# Designing a nanobody against acylphosphatase

The target was a bacterial acylphosphatase, a small enzyme that hydrolyses acyl phosphates. The site combined an exposed β-strand edge with the helix beside it. All structures and binding outcomes described here came from computational prediction, and none was measured.

Target sequence: MTDRTARRLRIHGRVQGVWFRAWTLETAQALGLDGWVRNRTDGTVEALAVGTPDDIEKLIAACHEGPPAAKVVRIEVEEAKGIVPRGFTKKPTV

Starting nanobody sequence: DVQLVESGGGLVQAGGSLRLSCAASGFTLSDYFTYWGRQAPGKGREWVSGISQKGGILYYASSVKGRFTISRDNAKNTLYLQMNNLKPEDTALYYCATAERLLHRSEDDFRYWGQGTQVTVSS

In silico complex, binder last:
Amino acid sequence: MTDRTARRLRIHGRVQGVWFRAWTLETAQALGLDGWVRNRTDGTVEALAVGTPDDIEKLIAACHEGPPAAKVVRIEVEEAKGIVPRGFTKKPTV
Amino acid sequence: DVQLVESGGGLVQAGGSLRLSCAASGFTLSDYFTYWGRQAPGKGREWVSGISQKGGILYYASSVKGRFTISRDNAKNTLYLQMNNLKPEDTALYYCATAERLLHRSEDDFRYWGQGTQVTVSS
Repeated sequence: MTDRTARRLRIHGRVQGVWFRAWTLETAQALGLDGWVRNRTDGTVEALAVGTPDDIEKLIAACHEGPPAAKVVRIEVEEAKGIVPRGFTKKPTV
Repeated sequence: DVQLVESGGGLVQAGGSLRLSCAASGFTLSDYFTYWGRQAPGKGREWVSGISQKGGILYYASSVKGRFTISRDNAKNTLYLQMNNLKPEDTALYYCATAERLLHRSEDDFRYWGQGTQVTVSS
């Protein structure tokens, strides 16, 4: 059995224009997670993280603190299913 | 004397609303990730919503997102679940539980459990 799962995050607060996506990318890559991060036109940051539950929890905790200029108000977490290439990337704003 | 006591269940018609409460005694809820789960007859347990120690990380199952809202009042040491637009498939025994982490893999990850409150949604 693999210990691989997927979670979708929606990050609310002052999270755009504060290097949040770059910071998330670097953190996810250091954790060995696959997936992506993007801005949403509603002002939130959205991410898909694929990997072990422990590593995804580390990413969620790190995103809750965020880079110094960010003020994260809340993170909504959902179960997700999806096939993603190995690696963590930035995706265009939608 | 550690205890979790759920209340607020009952019979409601489809489309209606209920608010569940889970009052904790003997320990502090905000020291834990706290969850609402449910179990319908003949089905496995489903975790429907959860909230982190500080309240900044929220979990919702896809089946309830947009209809249910979790909250916690730390001064009252009480967890809530506001359930709107209820459907017959929401019929279940609803219970609260505490965990040390958000992404748990077994019931062994939970420390304290309530006995549950029944929610029945008529069509």

Numbering runs sequentially along each chain, with no antibody scheme.

In the starting model, binder G56 and L58 in CDR2 and framework Y60 formed backbone hydrogen bonds with the target strand at I75 and V77. Binder I57 lay against target I60 and H64, and framework K65 formed salt bridges with target E76 and E78. CDR3 met the helix through R101, L102 and L103, while its R105 paired with target D3.

Each candidate was made from, and compared with, the best design so far, called the baseline.

## 1. L58I

L58I in CDR2 was predicted to be harmful. The leucine's backbone had hydrogen-bonded to target I75 and V77, but the candidate could not be placed reliably. Isoleucine branches closer to the backbone, and that different shape may have disturbed the strand pairing.

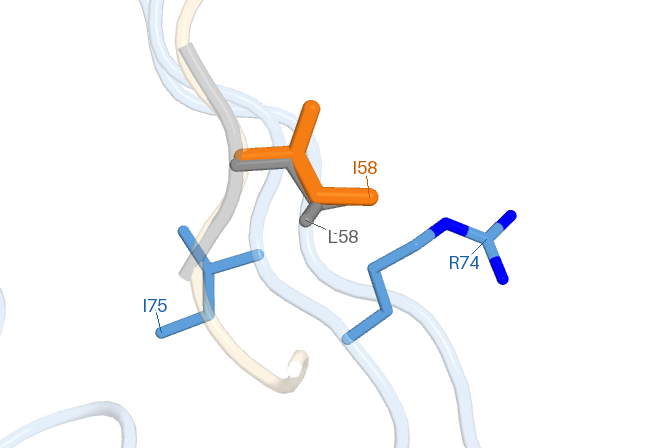
Binder L58I near target R74 and I75, with the old side chain gray, the new one orange and target residues blue. Throughout, dashed lines are the polar contacts of just the one model drawn; a bond that most other predictions lack is treated as absent in the text.

## 2. G56Q and L103E

Together, G56Q and L103E were predicted to be harmful. Binder G56 had bonded to the backbone of target I75, while L103 had nestled among target R7, P53, I56 and E57. No dependable pose emerged, so the loss of glycine's flexibility could not be separated from the added charge in CDR3.

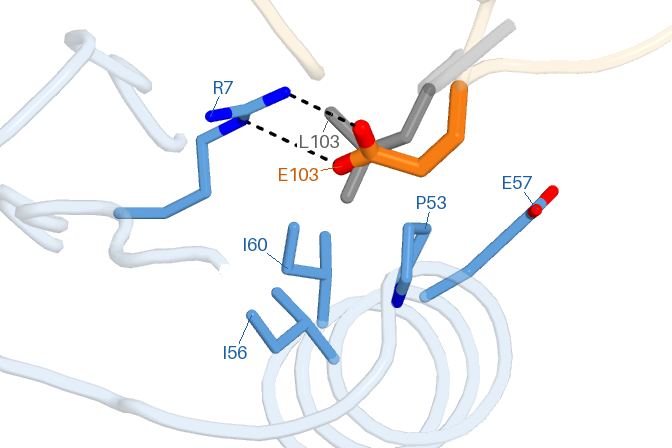
Binder L103E with target R7, P53, I56, E57 and I60.

## 3. I57Y and L58R

The prediction for I57Y with L58R was harmful. Binder I57 had touched target I60 and H64, and L58 had paired with the strand. The candidate's position was uncertain; two larger side chains may have crowded this part of CDR2.

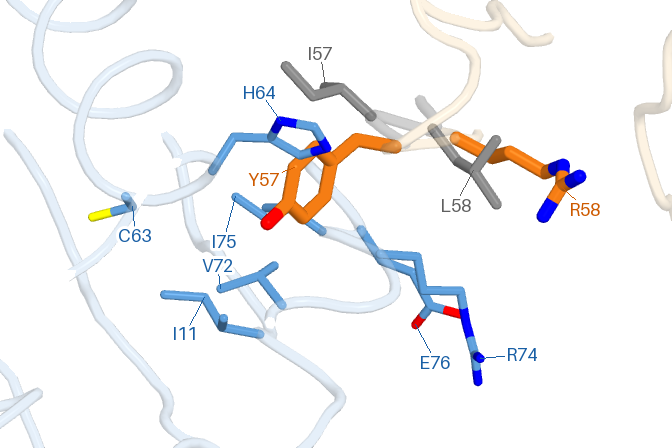
Binder I57Y and L58R, overlaid on the earlier pose, near target H64, R74, I75 and E76.

## 4. L102W

The CDR3 replacement L102W was predicted to be harmful. Leucine had rested against target E57 and hydrogen-bonded to it through the backbone. Tryptophan left no well-defined complex, perhaps because its large ring did not fit that arrangement.

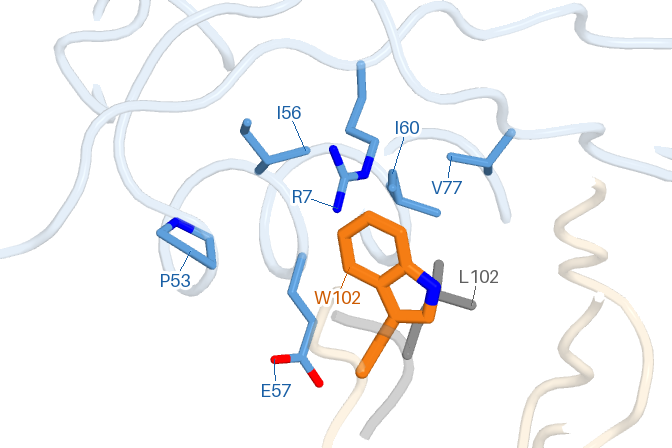
Binder L102W with target R7, P53, I56, E57, I60 and V77.

## 5. L58Y

L58Y came out as harmful in the prediction, leaving the starting design as the baseline. Leucine's pairing with target I75 and V77 gave way to an unresolved pose. Although those bonds used only backbone atoms, side-chain shape appeared to matter.

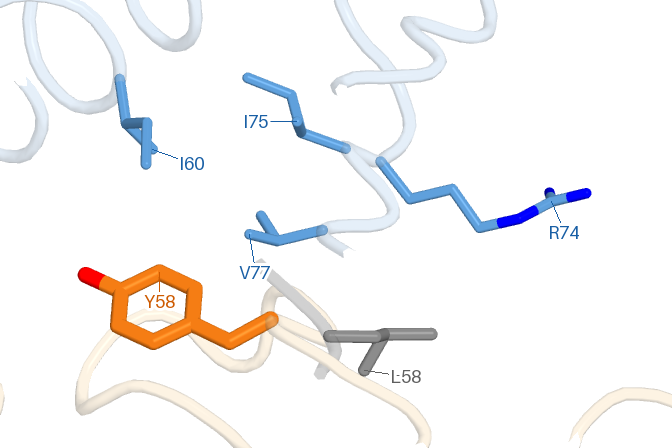
Binder L58Y, overlaid on the earlier pose, near target I60, R74, I75 and V77.

## 6. I57T and R111K

Combining I57T with R111K was predicted to be helpful, and both entered the baseline. Binder position 57 exchanged nonpolar contact with target I60 and H64 for a hydrogen bond to H64, and binder L58 gained contact with target E76. Position 111 in CDR3 had no stable target contact either way. Threonine's hydroxyl plausibly suited the histidine, but neither replacement was tested alone.

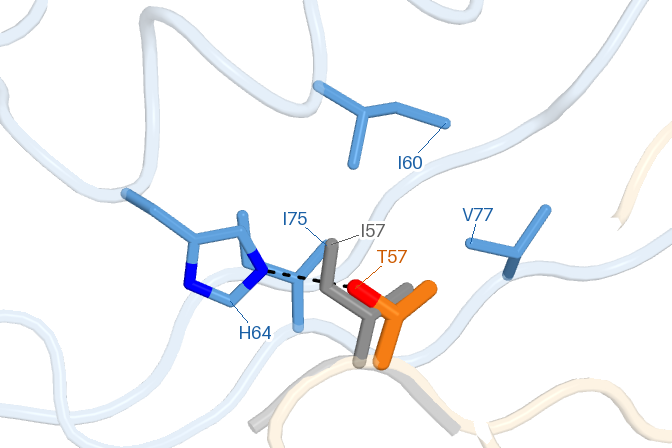
Binder I57T with target I60, H64, I75 and V77.

## 7. T57I and L103I

T57I plus L103I was predicted to be harmful. Binder position 57 lost its hydrogen bond and again leaned on target I60 and H64. Binder I103 kept leucine's contacts, while R101 stopped resting against target E57. The missing hydrogen bond was one possible cause, and a reshaped CDR3 another.

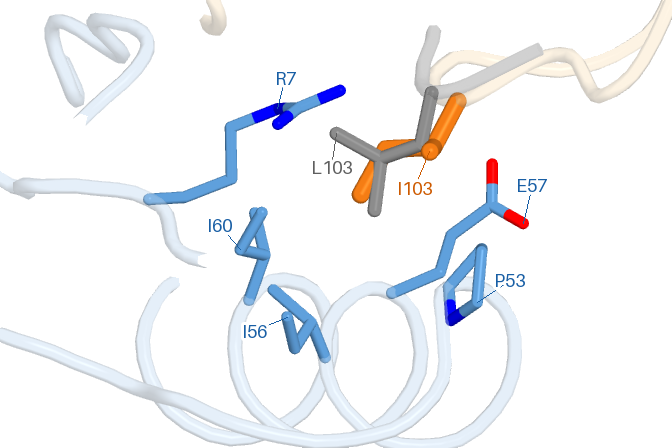
Binder L103I among target R7, P53, I56, E57 and I60.

## 8. L58I and L103V

Pairing L58I with L103V was predicted to be very harmful. The leucines had engaged the target strand at I75 to V77 and the patch around P53 and I56, respectively. No credible pose remained, suggesting that even conservative changes could unsettle the interface when made at both places.

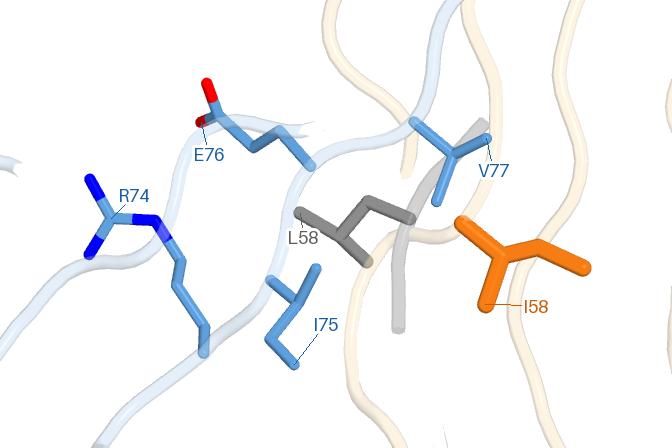
Binder L58I, overlaid on the earlier pose, beside target R74, I75, E76 and V77.

## 9. G56Y

On its own, G56Y was predicted to be harmful. Tyrosine preserved glycine's backbone hydrogen bond with target I75, and its ring added no contact. The contacts did not explain the decline.

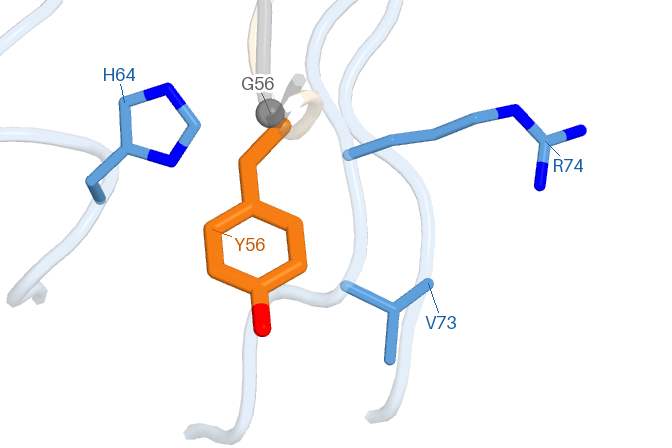
Binder G56Y near target H64, V73 and R74.

## 10. S30D and T57I

The candidate carrying S30D and T57I was predicted to be harmful. Position 30 in CDR1 made no lasting target contact before or after. Binder position 57 again traded its hydrogen bond to target H64 for nonpolar contact, and binder S62 lost touch with target E78. A second decline with this reversal pointed toward threonine, without isolating its effect.

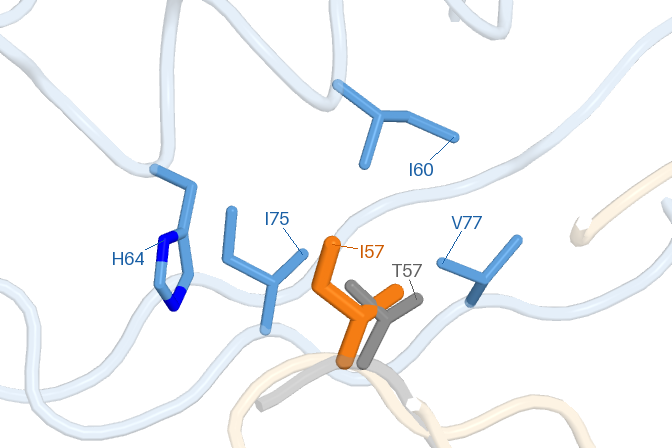
Binder T57I with target I60, H64, I75 and V77.

## 11. Y59V and E100Q

Y59V and E100Q were jointly predicted to be helpful and were carried forward. Binder Y59 had lain against target E78, whereas valine only grazed V77. Position 100 in CDR3 had no persistent target contact in either form.

Elsewhere, binder L102 reached target I60 and binder R105 formed a salt bridge with target D54, while binder S62 and R101 no longer rested on target E78 and E57, respectively. Removing a negative charge may have suited this acidic site, though the smaller residue at 59 could equally have mattered.

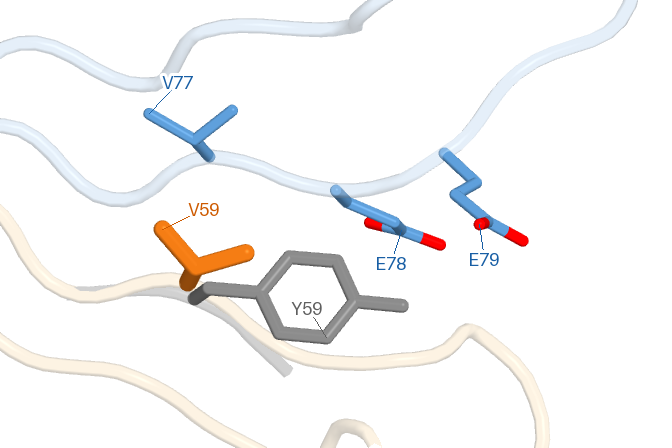
Binder Y59V beside target V77, E78 and E79.

## 12. F33V

In CDR1, F33V was predicted to be helpful, and it joined the baseline. Neither side chain held a steady contact with the target. Binder T57 gained contact with target I60, while the newly acquired contacts of binder L102 and R105 disappeared. The benefit was presumably indirect, perhaps from a smaller residue letting neighboring loops settle differently.

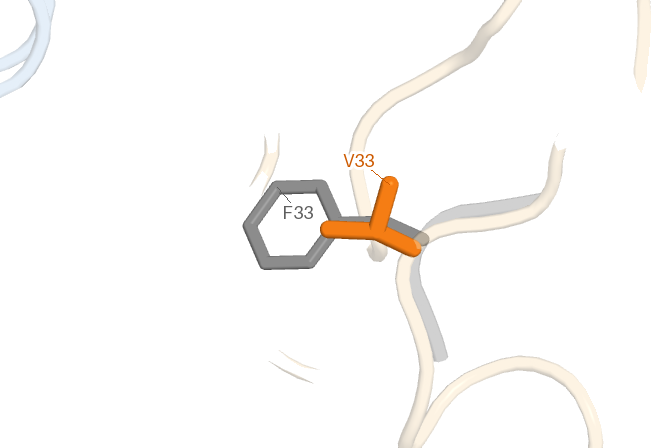
Binder F33V, with no target residue near enough to be drawn.

## 13. T34A and G56Y

T34A with G56Y was predicted to be harmless but no improvement, so the baseline stood. Binder position 34 had no stable target contact, and Y56 kept the backbone bond to target I75. Binder R105 regained its salt bridge with target D54. Either T34A or the changed baseline could have accounted for the difference from candidate 9.

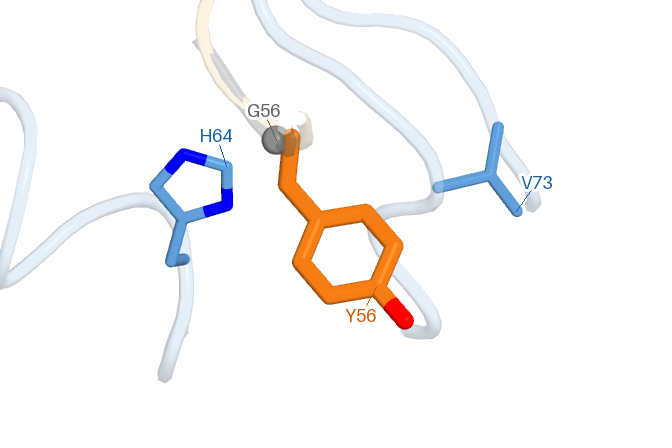
Binder G56Y near target H64 and V73.

## 14. L102F

The predicted effect of L102F was severely harmful. Leucine had both touched and hydrogen-bonded to target E57, whereas phenylalanine yielded no trustworthy pose. Taken with candidate 4, this suggested that aromatic rings fitted poorly here.

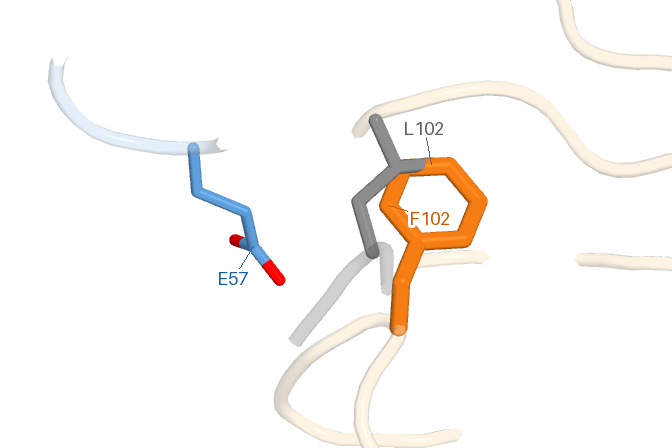
Binder L102F, overlaid on the earlier pose, beside target E57.

## 15. R101K and L103Y

R101K alongside L103Y was predicted to be very harmful. Binder position 101 lost its salt bridge with target D54 and merely brushed E57. Binder Y103 lay against target R7, I60 and V77, giving up leucine's contacts with P53, I56 and E57, including the backbone hydrogen bond. Either change could have loosened CDR3's modelled hold on the helix.

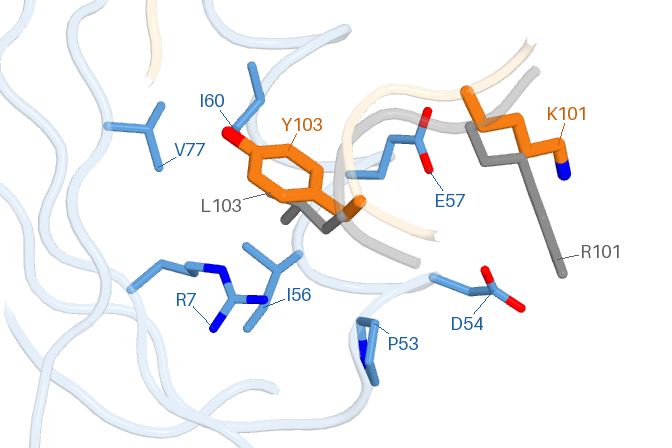
Binder R101K and L103Y with target R7, P53, D54, E57, I60 and V77.

## 16. V59A and L103E

Prediction marked V59A with L103E as strongly harmful. Binder A59 made fuller contact with target V77, and binder S62 gained a backbone hydrogen bond to target E79. Binder E103 kept most of leucine's contacts and added a salt bridge with target R7, but lost target I56. Placing a carboxylate in a partly nonpolar patch beside target E57 may have outweighed the gains, although V59A could have contributed.

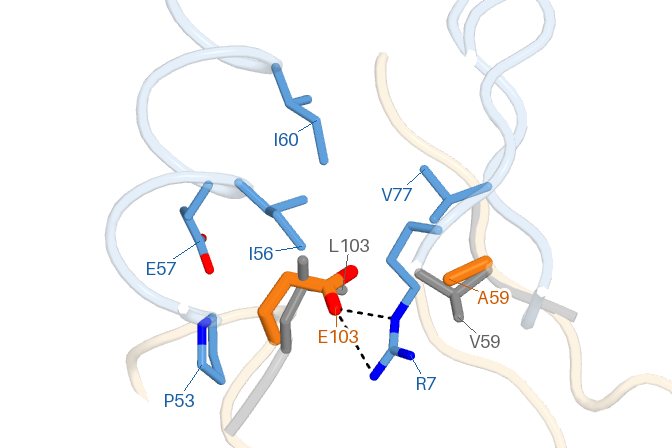
Binder L103E and V59A with target R7, P53, I56, E57 and V77.

## 17. R101G

R101G was predicted to be very harmful. Arginine had formed a salt bridge with target D54, while glycine barely reached target E57. This single replacement supported a role for the charge pair, though glycine may also have made CDR3 too flexible.

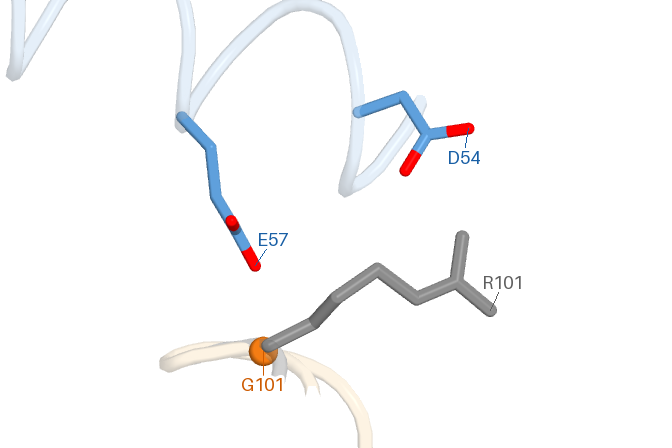
Binder R101G beside target D54 and E57.

## The final design

Candidate 12 was the best overall, carrying F33V, I57T, Y59V, E100Q and R111K. It was predicted to be far better than the start, with moderate confidence in the modelled interface.

Final nanobody sequence: DVQLVESGGGLVQAGGSLRLSCAASGFTLSDYVTYWGRQAPGKGREWVSGISQKGGTLVYASSVKGRFTISRDNAKNTLYLQMNNLKPEDTALYYCATAQRLLHRSEDDFKYWGQGTQVTVSS

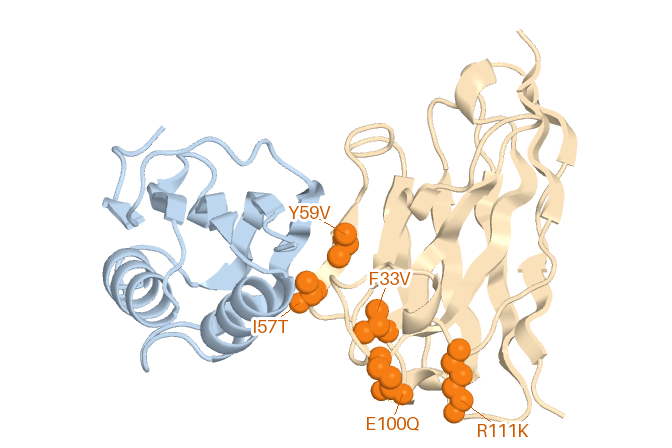
The final complex, with the target pale blue, the binder pale orange and side chains differing from the start as orange spheres.

## What this target wants from a binder

The predictions favored a binder that held both strand and helix. Along the strand, binder G56, L58 and Y60 supplied backbone hydrogen bonds to target I75 and V77, with binder K65 against target E78. Leucine was preferred at binder position 58, and nothing tried improved on glycine at 56. Small, polar T57 appeared to suit target H64 and I60, though it was never tested alone.

At the helix, the predictions favored binder R101 opposite target D54, L102 against target E57, and L103 among target P53, I56 and E57. Binder H104 also touched target P53, and binder R105 paired with target E79 despite lying near the like charge of target R7. Away from the direct contacts, valine was better than phenylalanine at binder position 33. Binder V59 and Q100 were supported only as a pair, and K111 only alongside T57.

The clearest binder changes to avoid were aromatic rings at 102, isoleucine or tyrosine at 58, and loss of arginine at 101. Every candidate replacing L103 also fared worse, though each carried a second replacement. Extra contacts, even salt bridges, did not reliably improve predicted binding.